Target, the DUF7352 domain-containing protein from Emilbogenvirinae: MTDNHTIWKFTILVEDEVEIAIRHGKFVRWLPHGDAVLRHQQIDGLQIDEHVIELWAVVEPHPGVVERRTVHVRGTGHPLGHVGEHIATLRDGIFVWHVFDQVPPTPRRLGSSKPDPRDVNPLASR

Starting binder, a nanobody numbered sequentially along its chain: QVQLVESGGGLVQPGRSLRLSCAASGYISSSIVLAWYRQAPGKQRELVASIVNGDTFRYADSVKGRFTISRDNGKNTVYLQMNSLKPEDTAVYYCNVRYYNYWGQGTQVTVSS

Predicted complex (target, then binder):
């Protein structure tokens, strides 16, 4: 294990399922906290307000590596489904969001888990 | 108002690919959510894919694994790569900022034998 870990912030929408590309880094773990944030942005003088979730992860910076993680968000009382491991529960005004990490299966030692072409080239999603 | 112009639609056979482009008339911060939507005749407009910060994506279940949204930060352009097209993907495709109330004309995608 290297002392090359750091913490990166990821901003996601309040959606039932979100994919995150971790570019130039290897995912280590989510910190068990998050924030619901109201973001105020402007386009050409028009204000856009969005509710987002901020999450933080420990990562190992690694040039050229791309890893993908799937995160699920559920409201209290909504069907859960296959969501993985809990990261955090957040208050967003009168709403409460439960955020989960869909942990990928542990890679088998056989060659059955080939890289996604997008994972070996950061620009492949062009 | 920022203008978003869609292009790249066409008539293709099932199983083929298309790449849609969305050019913005002005700078749009990467922290603003950009998305592709589609509307088939007689149906409501639905989200297809969205991107924020260049690293966070949302896909409709019907397109996961087939469609990829991406953004070229230097060109202020958003793309939708559509692979393994099906007749059910036939629709007018729109690009927009999430919650923005102005829509362009879109680009028609027709998937037919």
């Amino acid at each position: 294990m290297t002392d090359n870990h750091t913490i990166w912030k990821f901003t996601i929408l309040v959606e039932d399922e979100v994919e995150i590309a971790i570019r130039h880094g290897k995912f280590v773990r989510w910190l068990p906290h998050g924030d619901a944030v109201l973001r105020h942005q402007q386009i050409d003088g028009l204000q856009i307000d969005e509710h987002v979730i901020e999450l933080w992860a420990v990562v190992e910076p690694h040039p050229g590596v791309v890893e993908r993680r799937t995160v699920h968000v559920r409201g209290t009382g909504h069907p859960l489904g296959h969501v993985g491991e809990h990261i955090a529960t957040l208050r967003d005004g009168i709403f409460v969001w439960h955020v989960f990490d869909q942990v990928p299966p542990t890679p088998r030692r056989l060659g059955s888990s080939k890289p996604d072409p997008r994972d070996v080239n950061p620009l492949a999603s062009r | 108002q920022v203008q978003l112009v869609e292009s790249g639609g066409g008539l293709v056979q099932p199983g083929r690919s298309l790449r849609l482009s969305c050019a913005a008339s002005g700078y749009i911060s990467s922290s603003i959510v950009l998305a592709w939507y589609r509307q088939a005749p007689g149906k409501q407009r639905e989200l297809v894919a969205s991107i924020v910060n260049g690293d966070t994506f949302r896909y409709a279940d019907s397109v996961k694994g087939r469609f990829t949204i991406s953004r070229d930060n230097g060109k202020n352009t958003v793309y939708l790569q559509m692979n393994s097209l099906k007749p059910e993907d036939t629709a007018v495709y729109y690009c927009n900022v999430r919650y923005y109330n102005y829509w362009g004309q879109g680009t028609q995608v027709t998937v037919s034998s």

All structures and binding effects described here come from prediction, not from measurement.

## Step 1: positions 54 and 55

Two binder residues in CDR2 change: G to Y at position 54 and D to Y at position 55. Their backbones hydrogen-bond to target R23 and A21, respectively. For this pair, predicted binding is lower. The variant cannot be placed reliably on the target, so the cause is unclear.

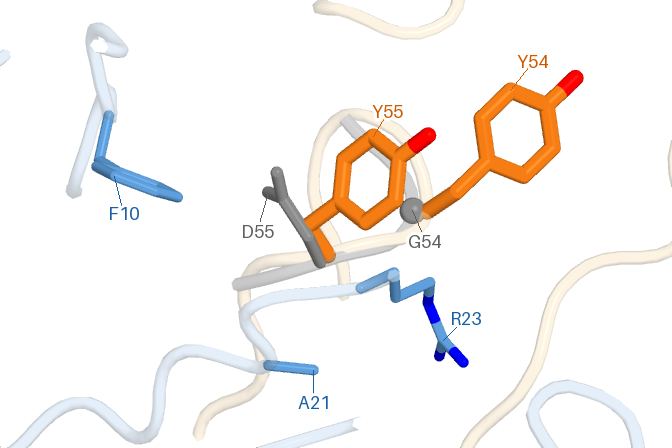
G54Y and D55Y overlaid on the earlier pose near F10, A21 and R23, with old side chains gray, new ones orange and target residues blue. Throughout, dashed lines are the polar contacts of just the one model drawn; the text counts only contacts that most of the models share.

## Step 2: positions 55 and 56

The starting design receives D to Y at position 55 and T to V at position 56. D55 lies against target A21, while T56 contacts I12 and V18 and hydrogen-bonds to the T11 backbone. The computation gives weaker binding. Valine lacks threonine's hydroxyl, but without a dependable model neither mutation can be blamed.

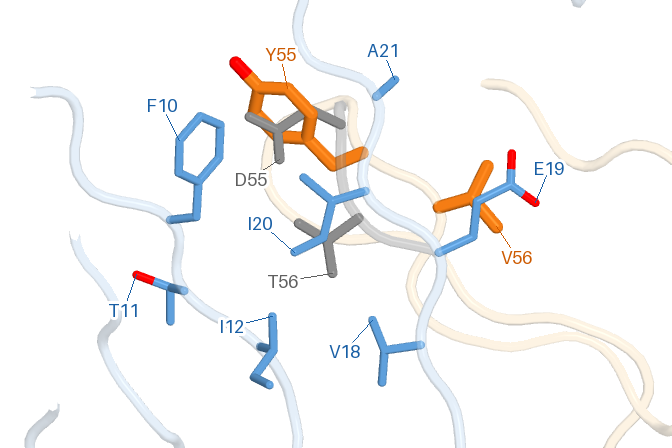
D55Y and T56V overlaid on the earlier pose near target T11, I12, V18 and A21.

## Step 3: positions 55 and 58

D to Y at position 55, beside target A21, accompanies R to K at position 58, where arginine forms a salt bridge with target E15. As a result, predicted affinity decreases. The binding mode is again uncertain. The shared Y55 may be poorly accommodated in the starting design, though it is never tested alone.

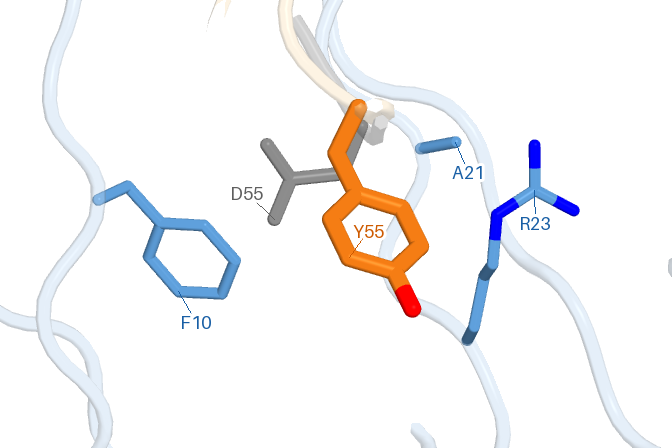
D55Y overlaid on the earlier pose near target F10, A21 and R23.

## Step 4: positions 52 and 56

The mutations are V to F at position 52 and T to V at position 56. Binder V52 only grazes target T11, and T56 meets T11, I12 and V18. The pair is predicted to strongly favor complex formation, and both mutations carry forward.

F52 reaches target T11, I12 and L13, while V56 keeps I12 and V18 without the hydrogen bond. Binder R98 gains a salt bridge to target E50, and binder S31 loses its backbone bond to Q41. Together the mutations probably bury a largely hydrophobic patch more fully.

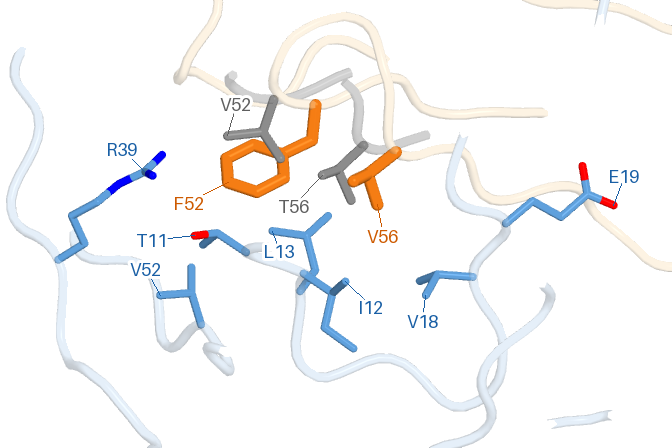
V52F and T56V beside target T11, I12, L13 and V18.

## Step 5: positions 52 and 57

This step makes F to Y at position 52 and F to T at position 57. F52 covers target T11 to L13, and F57 rests against target E19, pairing with its backbone. The modelled binder holds the target far less firmly, and no credible complex emerges. A hydroxyl on the hydrophobic patch or the lost ring at 57 could be responsible.

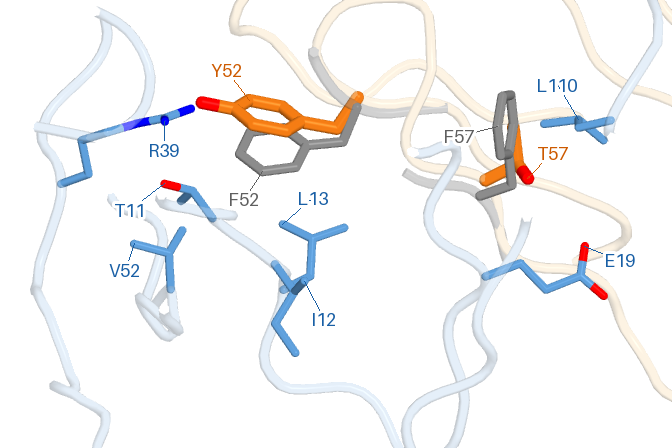
F52Y and F57T overlaid on the earlier pose near target T11, I12, L13 and E19.

## Step 6: positions 29 and 58

S to T at position 29, in CDR1, joins R to Y at position 58. S29 has minimal contact with target Q41, whereas R58 now touches target E15 and forms a salt bridge with D16. Predicted binding is much lower. The variant's placement is unreliable, but removing a positive charge beside two acidic residues is a plausible cost.

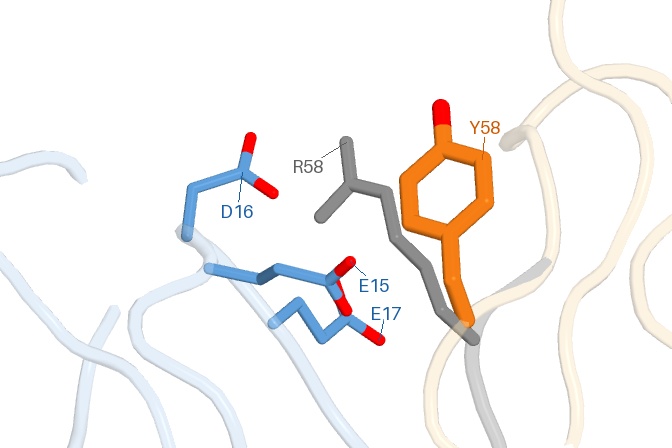
R58Y overlaid on the earlier pose near target E15, D16 and E17.

## Step 7: positions 56 and 100

Here the mutations are V to T at position 56 and, in CDR3, Y to F at position 100. V56 contacts target I12 and V18, and Y100 contacts I43 and L46. Binding is computed to be weaker. F100 keeps both partners and binder Y99 gains target I48, but T56 trades I12 for I20. These nonpolar surroundings probably suit valine better than threonine.

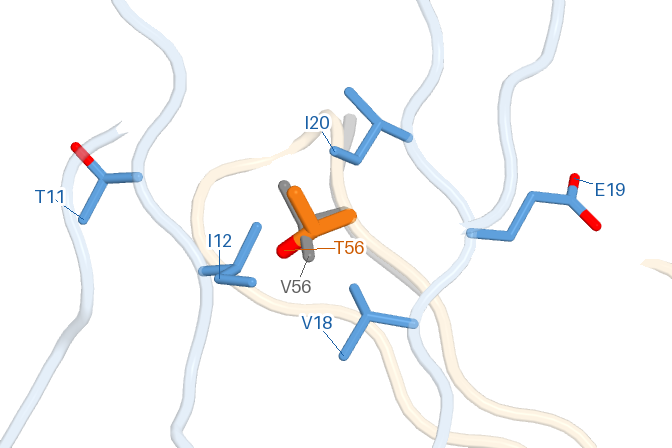
V56T among target I12, V18 and I20.

## Step 8: positions 56 and 98

V to R at position 56 is paired with R to H at position 98. V56 sits against target I12 and V18, while R98 forms salt bridges with E15 and E50. Predicted affinity decreases sharply, leaving no trustworthy model. Either mutation could be costly: one brings charge to a hydrophobic site, and the other largely removes it from an acidic one.

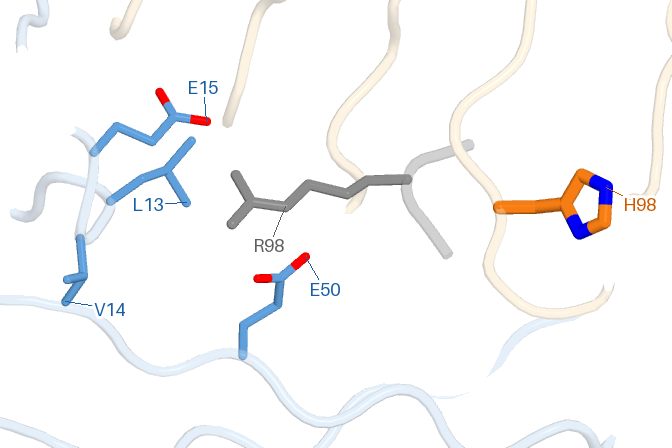
R98H overlaid on the earlier pose near target L13, E15 and E50.

## Step 9: positions 52 and 98

F to L at position 52 replaces the ring on target T11 to L13, and R to Y at position 98 replaces the partner of E15 and E50. The prediction is that this disfavors complex formation. L52 misses L13. Y98 touches L13 and hydrogen-bonds to E15, but both salt bridges disappear, as does the one from binder R58 to target D16. Reduced coverage and lost charge pairing may both contribute.

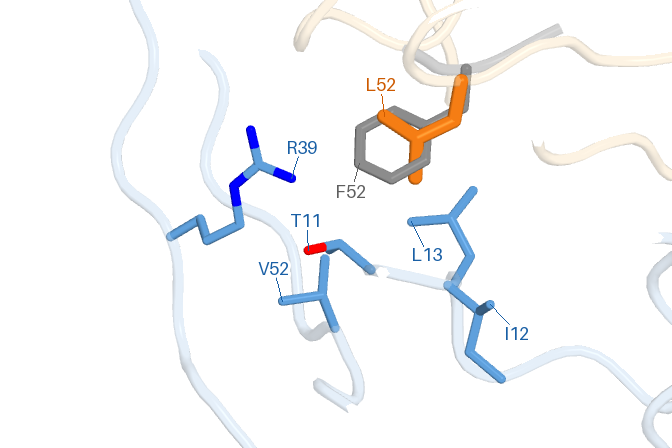
F52L beside target T11, I12 and L13.

## Step 10: positions 54 and 58

This step combines G to Y at position 54 with R to K at position 58. The G54 backbone bonds to target R23, and R58 engages E15 and D16. In the model, the binder holds the target more firmly, so both mutations join the best design so far. Y54 only brushes R23, and K58 retains the D16 salt bridge. These contacts do not explain the gain.

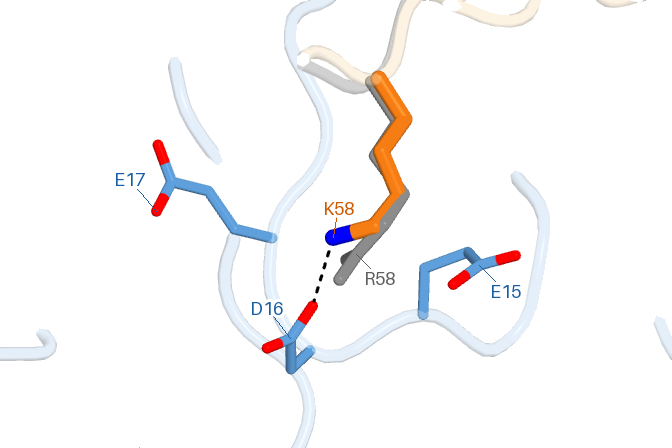
R58K beside target E15, D16 and E17.

## Step 11: positions 55 and 100

The mutations are D to Q at position 55 and Y to I at position 100. D55 now forms a salt bridge with target R23 alongside its A21 backbone bond, and Y100 touches target L46. Predicted binding is far lower.

Q55 hydrogen-bonds to A21 but loses R23, while I100 keeps L46. Binder Q1 loses its bond to target D44, and binder F52 leaves I12. Giving up the salt bridge without gaining nonpolar contact may account for part of the drop.

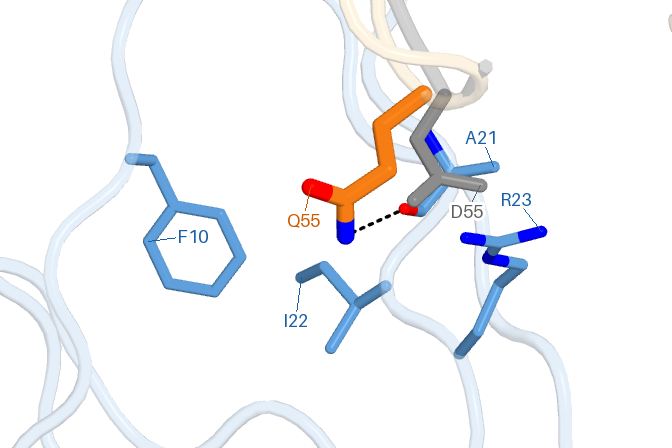
D55Q beside target F10, A21 and R23.

## Step 12: positions 55 and 100

D to Y at position 55 comes with Y to R at position 100, again replacing the partners of target A21 and R23 and of L46. The computed result is tighter binding, and both mutations are kept.

Y55 gives up the salt bridge but keeps the A21 backbone bond, lies against target F10 and A21, and hydrogen-bonds to the T11 backbone. R100 scarcely reaches L46. Binder N53 also bonds to T11 and K58 pairs with E15, while binder V2 and F52 lose target I43 and V52, respectively. The added ring contacts plausibly outweigh these losses. The contrast with steps 1 to 3 suggests that Y55 depends on its context, perhaps on F52.

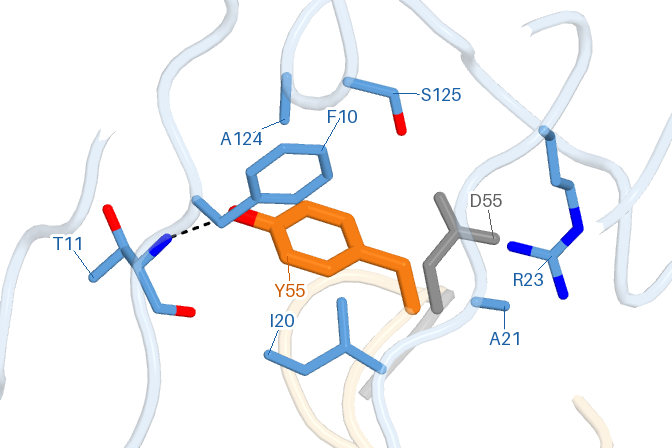
D55Y near target F10, T11, A21 and R23, with the old binder overlaid on the new pose.

## Step 13: positions 33 and 99

V to P at position 33 accompanies Y to P at position 99. V33 touches target L13, and Y99 touches I48 and E50. As a result, predicted affinity decreases. P33 contacts L13 and E50, P99 keeps only I48, and target I43 exchanges binder V97 for I32. The lost ring or proline's backbone constraints may be the cause.

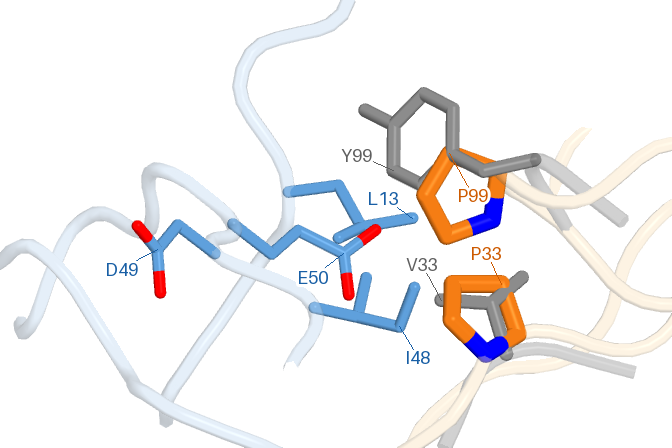
V33P and Y99P beside target L13, I48 and E50.

## Step 14: positions 52 and 99

This step makes F to R at position 52 and Y to A at position 99, removing the rings against target T11 to L13 and against I48 and E50. The pair is expected to strongly disfavor complex formation. No convincing arrangement is found, though charge on the hydrophobic patch and reduced bulk at 99 are both plausible penalties.

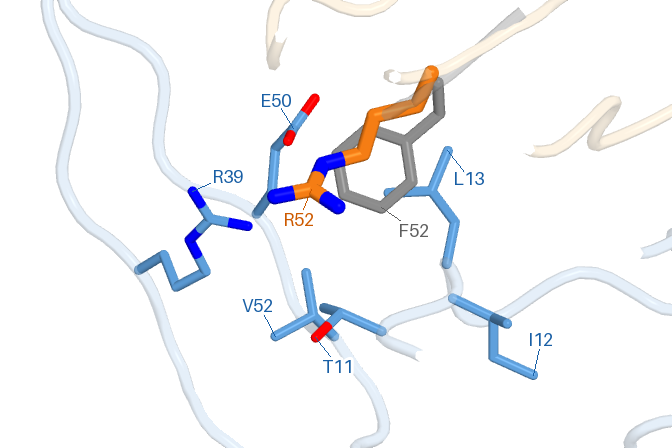
F52R overlaid on the earlier pose near target T11, I12 and L13.

## Step 15: positions 54 and 98

Y to I at position 54 joins R to Y at position 98. The Y54 backbone now bonds to target R23, and R98 forms a salt bridge with E15. The modelled binder holds the target less firmly. I54 preserves the backbone bond, and Y98 touches L13 and hydrogen-bonds to E15. However, E15 loses its salt bridges to both binder positions 98 and 58, which likely explains the decline.

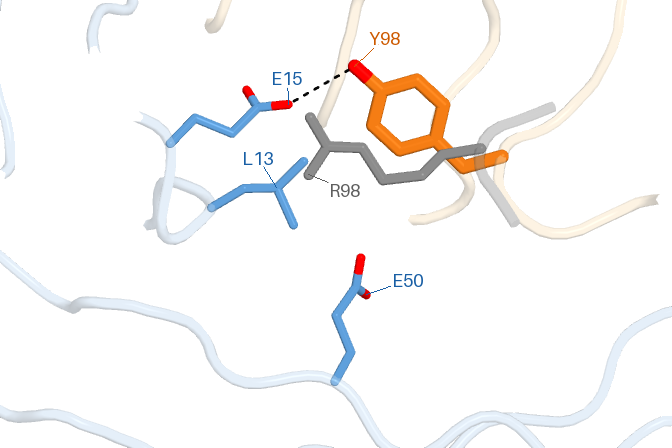
R98Y beside target L13, E15 and E50.

## Step 16: positions 55 and 59

The mutations are Y to E at position 55 and Y to N at position 59. Y55 engages target F10, T11 and A21, while Y59 hydrogen-bonds to target R118. Predicted binding is much lower. The complex cannot be modelled with confidence, but glutamate would forfeit the ring contacts, and the shorter asparagine may not reach R118.

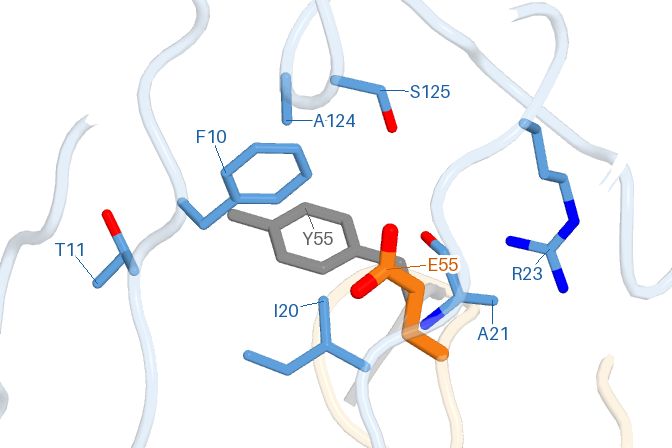
Y55E overlaid on the earlier pose near target F10, T11, A21 and R23.

## What the target favors

The best design overall comes from step 12 and carries F52, Y54, Y55, V56, K58 and R100. Its interface is confidently modelled, and its predicted binding is far better than that of the starting design.

Final sequence: QVQLVESGGGLVQPGRSLRLSCAASGYISSSIVLAWYRQAPGKQRELVASIFNYYVFKYADSVKGRFTISRDNGKNTVYLQMNSLKPEDTAVYYCNVRYRNYWGQGTQVTVSS

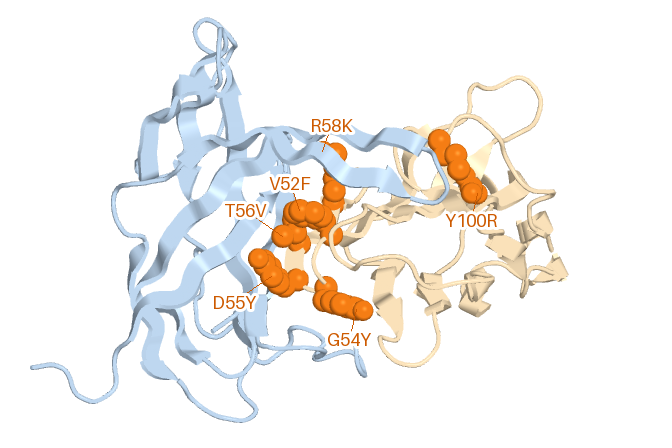
The whole final complex, with the target pale blue, the binder pale orange and side chains that differ from the start as orange spheres.

The predictions favor an interface centered on CDR2, although paired mutations leave individual contributions uncertain. Phenylalanine at binder position 52 covers target T11 to L13, and valine at 56 meets I12 and V18. In this setting, tyrosine at 55 adds contact with F10, while the backbones of 55 and 57 pair with target A21 and E19. Positive side chains at binder positions 58 and 98 complement the acidic surface around target E15. Binder F57, Y59 and Y99 appear worth keeping, whereas the preferences at 54 and 100 are less clear.

The predictions argue against smaller or more polar residues at 52, polar or charged residues at 56, loss of positive charge at 58 or 98, and prolines together at 33 and 99.